# Editing an antibody Fv against an NAD(P)H-dependent FMN reductase

The target was an NAD(P)H-dependent FMN reductase from the Terrabacteria group.

Target sequence: MTEADRRPLLQIIVASTRPGRVGEPIARWFAEYAREHDAFEVEIVDLADVDLPMFAEPEHPRLGRYTLDSTKAFSATVARADAFAIVHPEYNHSYNAALKNALDHLNQEWAGKPVALLGYGGVAAGARATEALLPVLLALRMVPVPATVPIPFAAQKVSGEGEARTFTPAPETEAGAKAALDGIAGWLSTLGLRGHR

Starting Fv, numbered sequentially along each chain: VH: QVQLQESGPGLVQPSQSLSITCTVSGFPLTQLAVHWVRQSPGKGLEWLGVIWIRGNKKYNAAFISRLSISKDNSKSQVFFKMNSLQTNDTAIYFCVRDMFLGPPLLYWGQGTLVTVSA VL: DVLMTQTPLSLPVSLGDQASISCRSSQTVLFKNGNSYLEWYLQKPGQSPKLLIYKASNRASGVPDRFSGSGSGTDFTLKISRVEAADLGVYYCFQTLYRPYTFGGGTKLEIK

Here is the predicted structure of the unmutated complex.
């Protein structure tokens, strides 16, 4: 039996790229939480490592006619995901530029896939960035799950240094993470039940 | 620096229970999963199970009837218990910390030898 | 359970030789994300296993580039381009796609 072949792939996108970003330890925590949830195979897509150039494809991504090796590699990575979780900051009352650039690079690779949003910041918990993402996700035909994961005062919940940094979630952050993962799993189950020959 | 240290009984008689304590330092157990692996002359390396950050467990089906893993986050300890030992359970038992974003068995404890003999 | 078969069981070498170790899984360990969930470990005498390679071909941090992993699906190879004394010990392959996770039987790299 190939139970692993039936597990959906969840990609956790680390949206921020700057040195010292707190999104990295948050995403590490969420990935481990998602692995324990055990409904998914989990991988990290760290935009700092993907290192996309500013979008420069000559044709609209809806046509799927990519010319740059960086776009083709990113397309292959995203295309194989069944679901996404985006761990994103709030920059200037919106999400960060690197995330917009990544979303703009592709089109059909995003379509029809559920996405959980883990916004972080200070008192606002990244909420303005989360709201600003919704029309972008709609245009890409993604399915944001209703259970968002707002993380207030995120920098204060990260301790340690370098690669040893750890994020300590509040109880409501854990509850949100569970609800978001359940929401993704439920949507994927619904899509599978609609079946294709 | 992350360290794992197993503490076990050394010698156990057949039909008795084995208890091993794994003491972890360098990271809280609320952030990382811990696996158990044993190494025996007859079967080599065997993965026994895992306890996750929230305390959920997965066991190797061959051991599920007699294996129990638990933990105490406040003491940074993981507890391994296996019932009904036989001589072929003689092995070095390891606790191994899962590594996020990387390979699952990166940080191994030193191991503790358990001999099952009358 | 996924059976992991390693060959050879013992590989005698001289220092400076190239060494090649095979691992075969009874089921594919390639997942749809393009990754083969196959790892290689080295256990030196009296020590715990130490990770060398993950996802079939990625070297773990601090592992010299004379170690290389290759293969996909069911057939995997670990190569050591120039064997050093520190490389002697037992090598294990390990799959993490299917539970229970399973190891190969080991290959002992030893001096002729």
């Amino acid at each position: 039996m190939t139970e692993a072949d039936r597990r959906p792939l969840l990609q956790i996108i680390v949206a921020s790229t700057r040195p010292g970003r707190v999104g990295e330890p948050i995403a590490r925590w969420f990935a481990e939480y998602a692995r324990e949830h055990d409904a998914f195979e989990v991988e990290i897509v760290d935009l700092a490592d993907v290192d996309l150039p500013m979008f420069a494809e000559p044709e609209h991504p809806r046509l799927g006619r990519y010319t740059l090796d960086s776009t083709k590699a990113f397309s292959a990575t995203v295309a194989r995901a069944d679901a996404f979780a985006i761990v994103h900051p709030e920059y200037n009352h919106s999400y960060n530029a690197a995330l917009k650039n990544a979303l703009d690079h592709l089109n059909q690779e995003w379509a029809g896939k559920p996405v959980a949003l883990l916004g972080y910041g200070g008192v606002a918990a990244g909420a303005r960035a989360t709201e600003a993402l919704l029309p972008v996700l709609l245009a890409l035909r993604m399915v944001p799950v209703p259970a968002t994961v707002p993380i207030p005062f995120a920098a204060q919940k990260v301790s340690g240094e370098g690669e040893a940094r750890t994020f300590t979630p509040a109880p409501e952050t854990e509850a949100g993470a569970k609800a978001a993962l359940d929401g993704i799993a439920g949507w994927l189950s619904t899509l599978g039940l609609r079946g294709h020959r | 620096q992350v360290q794992l240290q197993e503490s076990g009984p050394g010698l156990v008689q057949p039909s008795q229970s084995l208890s091993i304590t794994c003491t972890v330092s360098g990271f809280p157990l609320t952030q990382l999963a811990v696996h158990w692996v044993r190494q025996s002359p007859g079967k080599g390396l065997e993965w026994l199970g895992v306890i996750w950050i929230r305390g959920n467990k997965k066991y190797n089906a061959a051991f599920i009837s007699r294996l129990s893993i638990s933990k105490d986050n406040s003491k940074s300890q993981v507890f391994f218990k296996m019932n009904s030992l036989q001589t072929n359970d003689t092995a070095i038992y390891f606790c191994v910390r899962d590594m996020f974003l990387g390979p699952p068995l990166l940080y191994w404890g030193q191991g503790t030898l358990v001999t099952v003999s009358a | 359970d996924v059976l992991m078969t390693q060959t050879p069981l013992s590989l005698p070498v001289s220092l400076g030789d190239q060494a090649s170790i095979s691992c075969r899984s009874s089921q594919t360990v390639l997942f749809k994300n393009g990754n083969s969930y196959l790892e290689w470990y080295l256990q030196k005498p009296g020590q715990s296993p130490k990770l060398l390679i993950y996802k079939a071909s990625n070297r773990a941090s601090g592992v010299p580039d004379r170690f290389s992993g290759s293969g996909s699906g069911t057939d995997f190879t670990l190569k050591i381009s120039r064997v050093e004394a520190a490389d002697l010990g037992v090598y294990y392959c390990f799959q993490t796609l299917y539970r229970p996770y399973t190891f190969g039987g080991g290959t002992k790299l030893e001096i002729k």

All structures and effects on binding described here came from a structure prediction model, so they are plausible estimates and not measurements.

## The target's E41 strand and neighboring helix

The first candidate changed Y to H at position 37 of VL, in CDR-L1. The tyrosine had rested against target E41 and formed a hydrogen bond with it. Computed binding went down, and the starting Fv remained the working design. Histidine kept the hydrogen bond but lost the packing, which suggested that the reach and surface of the larger ring mattered along with its polar tip.

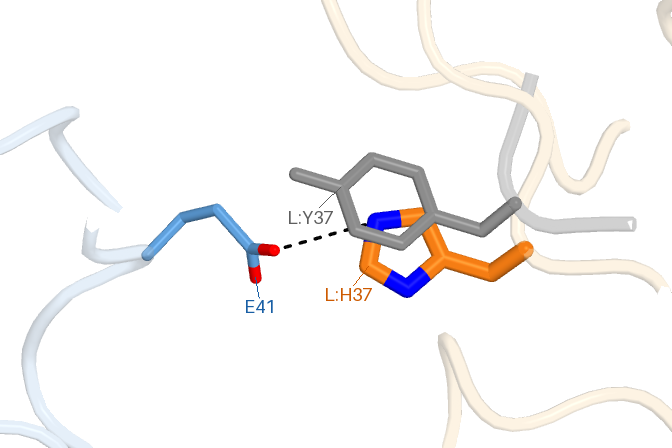
Y to H at VL position 37 beside target E41, with the old side chain in gray, the new one in orange and target residues in blue. Only one of the repeated predictions is pictured each time, with dashes for its possible hydrogen bonds; some don't hold up in repeat predictions, and the text doesn't count them.

The next edit was D to I at position 98 of VH, in CDR-H3. This aspartate formed a salt bridge with target R35, although it also lay near the like-charged target E32. The calculation strongly disfavored the edit. The model could not place this candidate on the target with confidence, so there were no new contacts to read. Isoleucine cannot pair with arginine, and losing that pairing probably cost more than any relief from repulsion was worth.

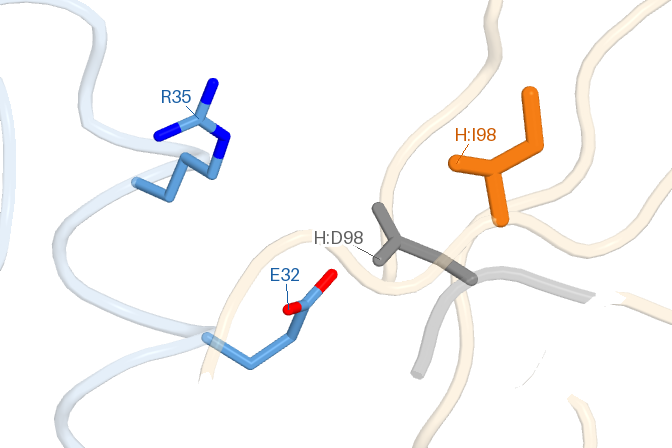
D to I at VH position 98, with target E32 and R35.

In CDR-H2, a candidate changed W to Y at position 52 of VH, where the tryptophan lay against R35 and E36 of the target helix. It came out ahead in the prediction and became the working design. Tyrosine still packed against E36. Elsewhere, VH K58 gained packing against target D38, and VH L101 traded its contact with target R28 for A31 and V42. The smaller aromatic ring may have let the surrounding loops settle more comfortably.

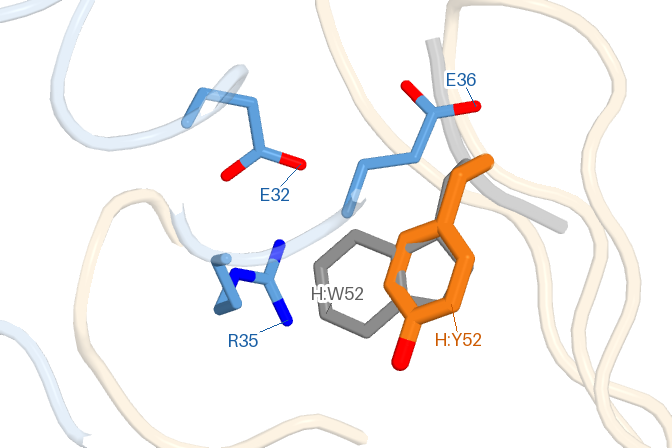
W to Y at VH position 52, with target E32, R35 and E36.

Two edits then came together: Y to R at position 52 of VH and Y to H at position 37 of VL. The VH tyrosine had packed against target E36, while the VL tyrosine had both packed against and hydrogen-bonded to target E41. Computed binding fell sharply, and neither edit was kept. No reliable binding arrangement emerged. The histidine had already been disfavored alone, but this pair could not show how much of the loss belonged to the arginine.

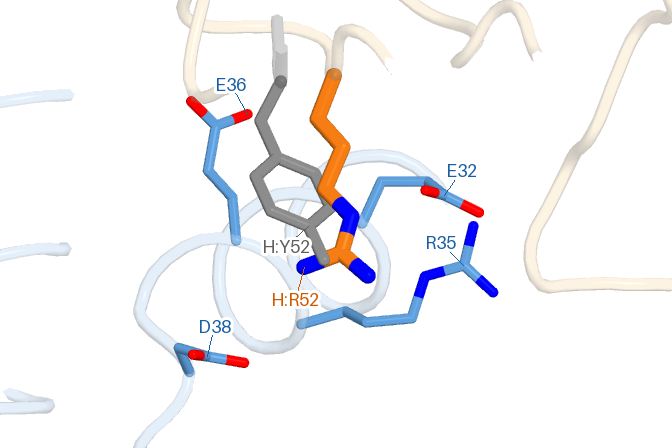
Y to R at VH position 52, with target E32, R35, E36 and D38.

## The target's N-terminus and the loops around the helix

Another candidate combined L to F at position 32 of VH with L to F at position 97 of VL. The VH leucine, in CDR-H1, had no consistent contact with the target, and the VL leucine, in CDR-L3, touched target A4. The pair was predicted to be beneficial, and both edits entered the working design. VH F32 still made no lasting contact. VL F97 kept A4, extended its packing to target R7 and gained a backbone hydrogen bond with that residue. An aromatic face suits the long side chain of arginine, making this a plausible source of the gain, though the two edits had not been separated.

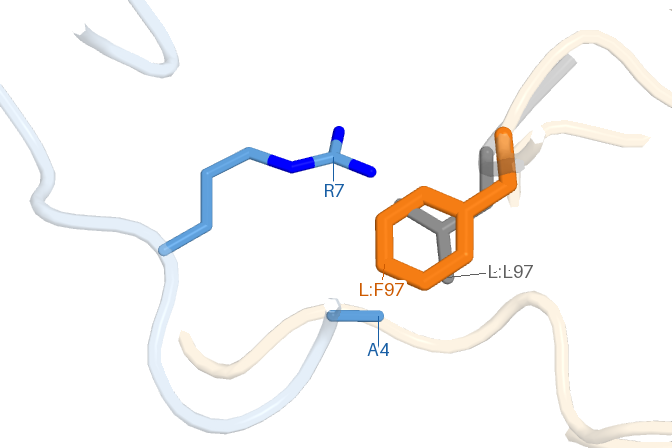
L to F at VL position 97, with target A4 and R7.

Back in CDR-H2, R to H at position 54 of VH replaced an arginine that packed against target Y33 and E36, hydrogen-bonded to Y33 and bonded to E36 through its backbone. The edit was predicted to be neutral and was not adopted. Histidine lost the hydrogen bond to Y33 but preserved the packing and the backbone bond, and it also reached target E174. The loss and the gain may have roughly canceled.

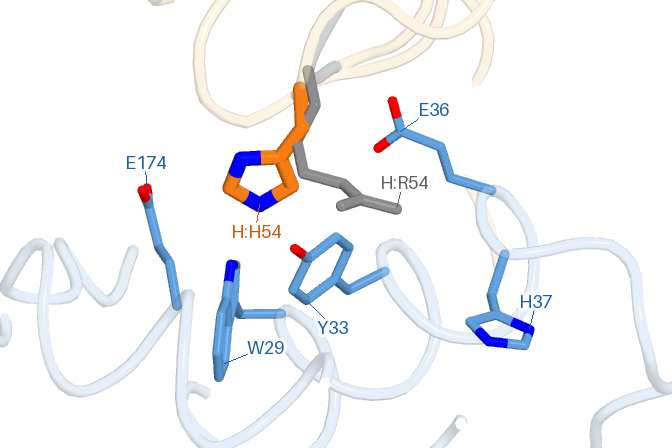
R to H at VH position 54, with target W29, Y33, E36, H37 and E174.

The following candidate changed L to D at position 30 of VL, a CDR-L1 residue with no persistent target contact. It came out behind in the prediction and was dropped. The aspartate made no lasting contact either, but VL F31 lost its packing against target R7, and VL F97 lost its backbone hydrogen bond to R7. The leucine may have supported the loop from within, a role for which a small charged residue is poorly suited.

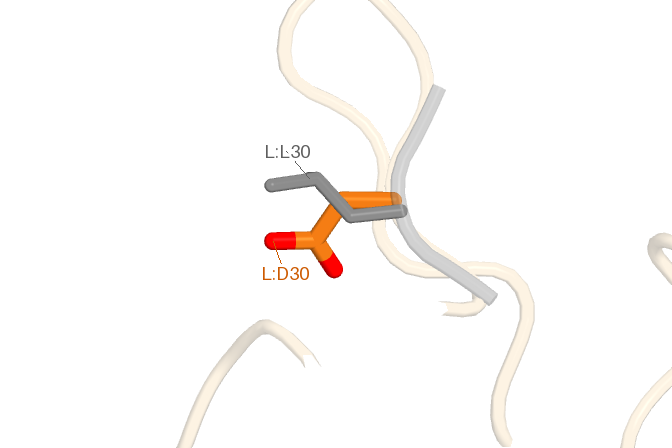
L to D at VL position 30, with no target residue close enough to be drawn.

## VH along the R28 to E36 helix face

In CDR-H1, A to R at position 33 of VH replaced an alanine that only grazed target E32 and R35. This was predicted to be strongly deleterious, and the alanine stayed. The arginine packed against E32 and formed a salt bridge with it, but also brought positive charge close to R35. The salt bridge from VH D98 to R35 disappeared, as did the packing of VH F100 against target A31. A bulky cation apparently disrupted more than its new ion pair could repay.

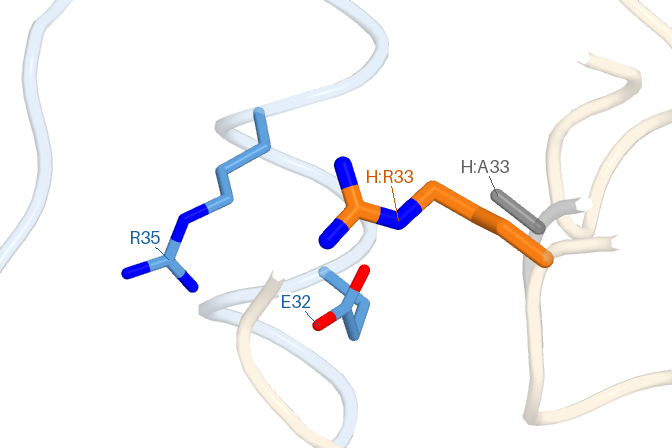
A to R at VH position 33, with target E32 and R35.

Next came F to Q at position 100 of VH, in CDR-H3. The phenylalanine had rested on target A31, R35 and V42, spanning the helix and the adjacent strand. Computed binding dropped steeply, so the working design was unchanged. Glutamine left those partners and instead packed against and hydrogen-bonded to target R28. The patch formed by alanine, valine and the arginine's hydrocarbon stem likely needed a broad nonpolar side chain.

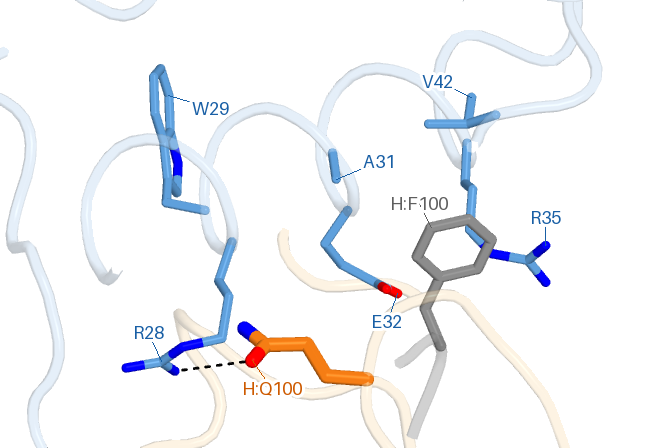
F to Q at VH position 100, with target R28, W29, A31, E32, R35 and V42.

A candidate then carried Y to R at position 52 of VH on its own, replacing the ring that lay against target E36. It finished far behind in the prediction and was discarded. Arginine still packed against E36 and formed a salt bridge with target D38, but it sat near the like-charged target R35. VH D98 lost its salt bridge to R35, and VH N56 lost a hydrogen bond to E36. As at VH position 33, positive charge beside R35 seemed to upset the existing network, whereas both tryptophan and tyrosine had left the D98 pairing intact.

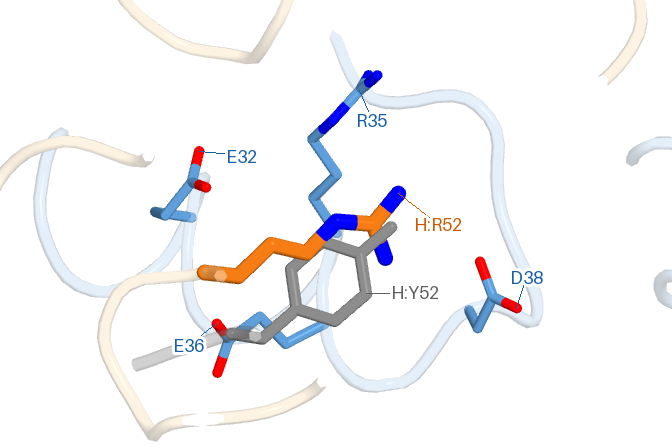
Y to R at VH position 52, with target E32, R35, E36 and D38.

Another pair was L to R at position 101 of VH and Q to Y at position 27 of VL. The leucine, in CDR-H3, packed against target R28 and I44, while the glutamine, in CDR-L1, had no regular partner on the target. The calculation heavily disfavored the combination, and neither edit was carried forward. VH R101 kept I44 and formed salt bridges with target D46 and D49, and VL Y27 touched target T2. However, the R28 packing was gone, along with the VL F31 packing and VL F97 backbone bond at target R7. Those losses may have outweighed the new salt bridges, but neither edit could be blamed individually.

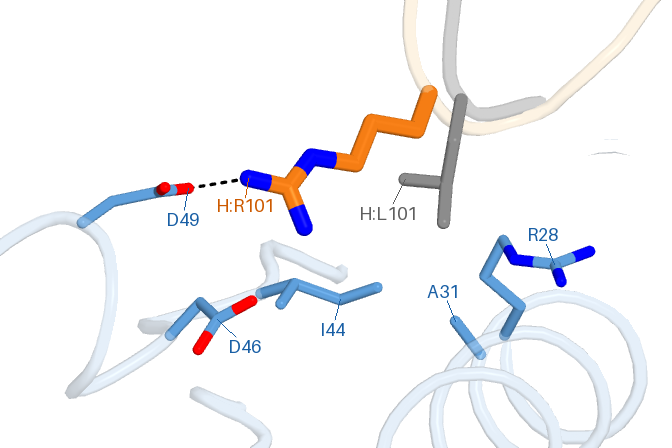
L to R at VH position 101, with target R28, A31, I44, D46 and D49.

## CDR-L3 and CDR-H2

The edit Y to F at position 98 of VL removed the hydroxyl from a ring that packed against target A4. Computed binding went up, and this candidate became the working design. Phenylalanine kept A4 and also touched target T2. A less polar ring may have suited these small residues better, although tyrosine had also reached T2 in the starting model, so that contact was not a full explanation.

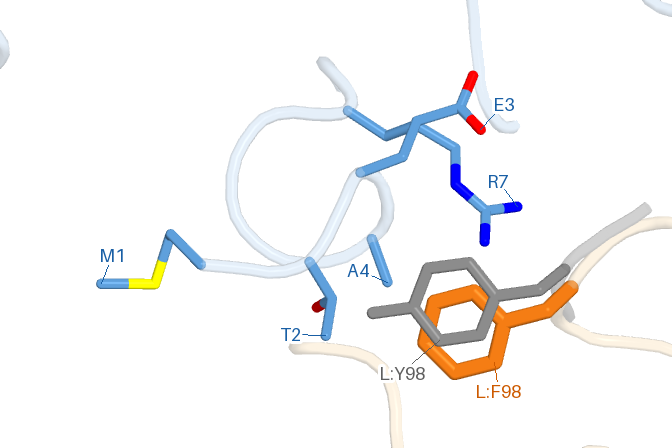
Y to F at VL position 98, with target M1, T2, E3, A4 and R7.

A further candidate joined R to H at position 54 of VH with F to L at position 97 of VL. In the working design, the arginine packed against target Y33 and E36 and held E36 through both a salt bridge and a backbone hydrogen bond. The phenylalanine packed against target A4 and R7, with a backbone bond to R7. The combination was predicted to be deleterious and was set aside. Histidine lost the salt bridge but added packing against target W29 and E174, and hydrogen-bonded to E36 and E174. Leucine retained only A4. Since the histidine had earlier been neutral, the lost hold on R7 was the likelier cause.

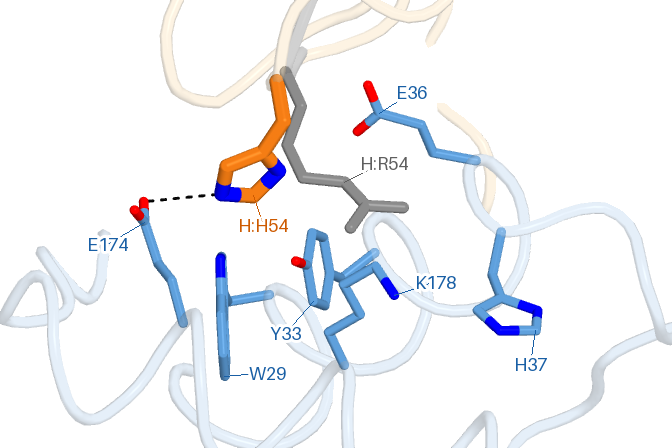
R to H at VH position 54, with target W29, Y33, E36, H37, E174 and K178.

The same working design then received R to H at position 54 of VH alone, again replacing the arginine that lay against target Y33 and paired with E36. Computed binding stayed about level, and the arginine was retained. Histidine made the same contacts as in the preceding candidate, with its hydrogen bonds and packing apparently compensating for the salt bridge. This comparison traced the preceding decline to F to L at VL position 97, supporting phenylalanine there.

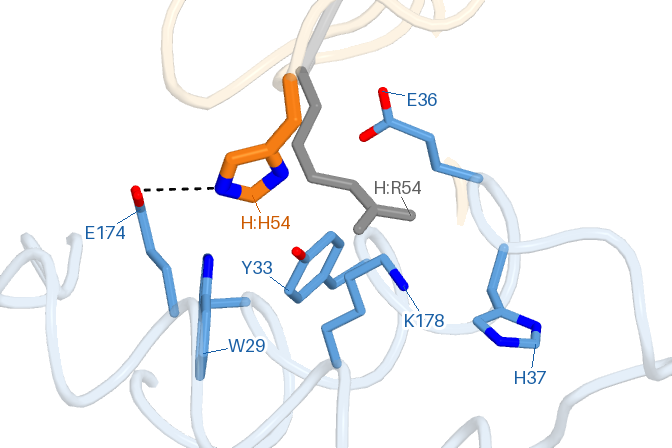
R to H at VH position 54, with target W29, Y33, E36, H37, E174 and K178.

## The assembled interface

The best design carried W to Y at position 52 and L to F at position 32 of VH, together with L to F at position 97 and Y to F at position 98 of VL. It came out far ahead of the starting Fv in the prediction, with a confidently modelled interface. The separate contribution of VH F32 remained unknown.

Final sequence: VH: QVQLQESGPGLVQPSQSLSITCTVSGFPLTQFAVHWVRQSPGKGLEWLGVIYIRGNKKYNAAFISRLSISKDNSKSQVFFKMNSLQTNDTAIYFCVRDMFLGPPLLYWGQGTLVTVSA VL: DVLMTQTPLSLPVSLGDQASISCRSSQTVLFKNGNSYLEWYLQKPGQSPKLLIYKASNRASGVPDRFSGSGSGTDFTLKISRVEAADLGVYYCFQTFFRPYTFGGGTKLEIK

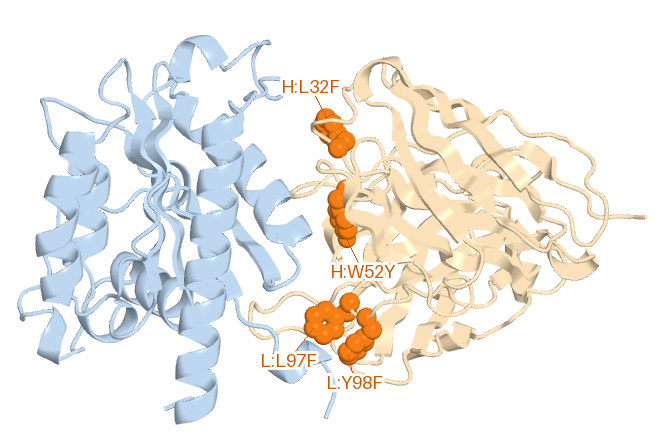
The whole final complex, with the target in pale blue, the binder in pale orange and the side chains that differ from the start as orange spheres.

Along the target helix, the predictions favored an acidic VH D98 paired with R35, a small VH A33, and tyrosine over tryptophan or arginine at VH position 52. They favored the nonpolar ring of VH F100 over target A31, R35 and V42, with VH L101 alongside on R28 and I44. The backbone of VH residues 53 to 56 held target E36, and either arginine or histidine served at position 54. VH K58 and VL R99 paired with target D38, and VL K32 with target D82, though these positions were never varied.

On the VL side, the calculation favored tyrosine at position 37 against target E41 and phenylalanines at positions 97 and 98 against the N-terminal stretch from T2 to R7. It disfavored charging VL L30, making VH F100 polar, removing the acid at VH position 98 and placing arginine near target R35, even when that arginine gained a salt bridge of its own.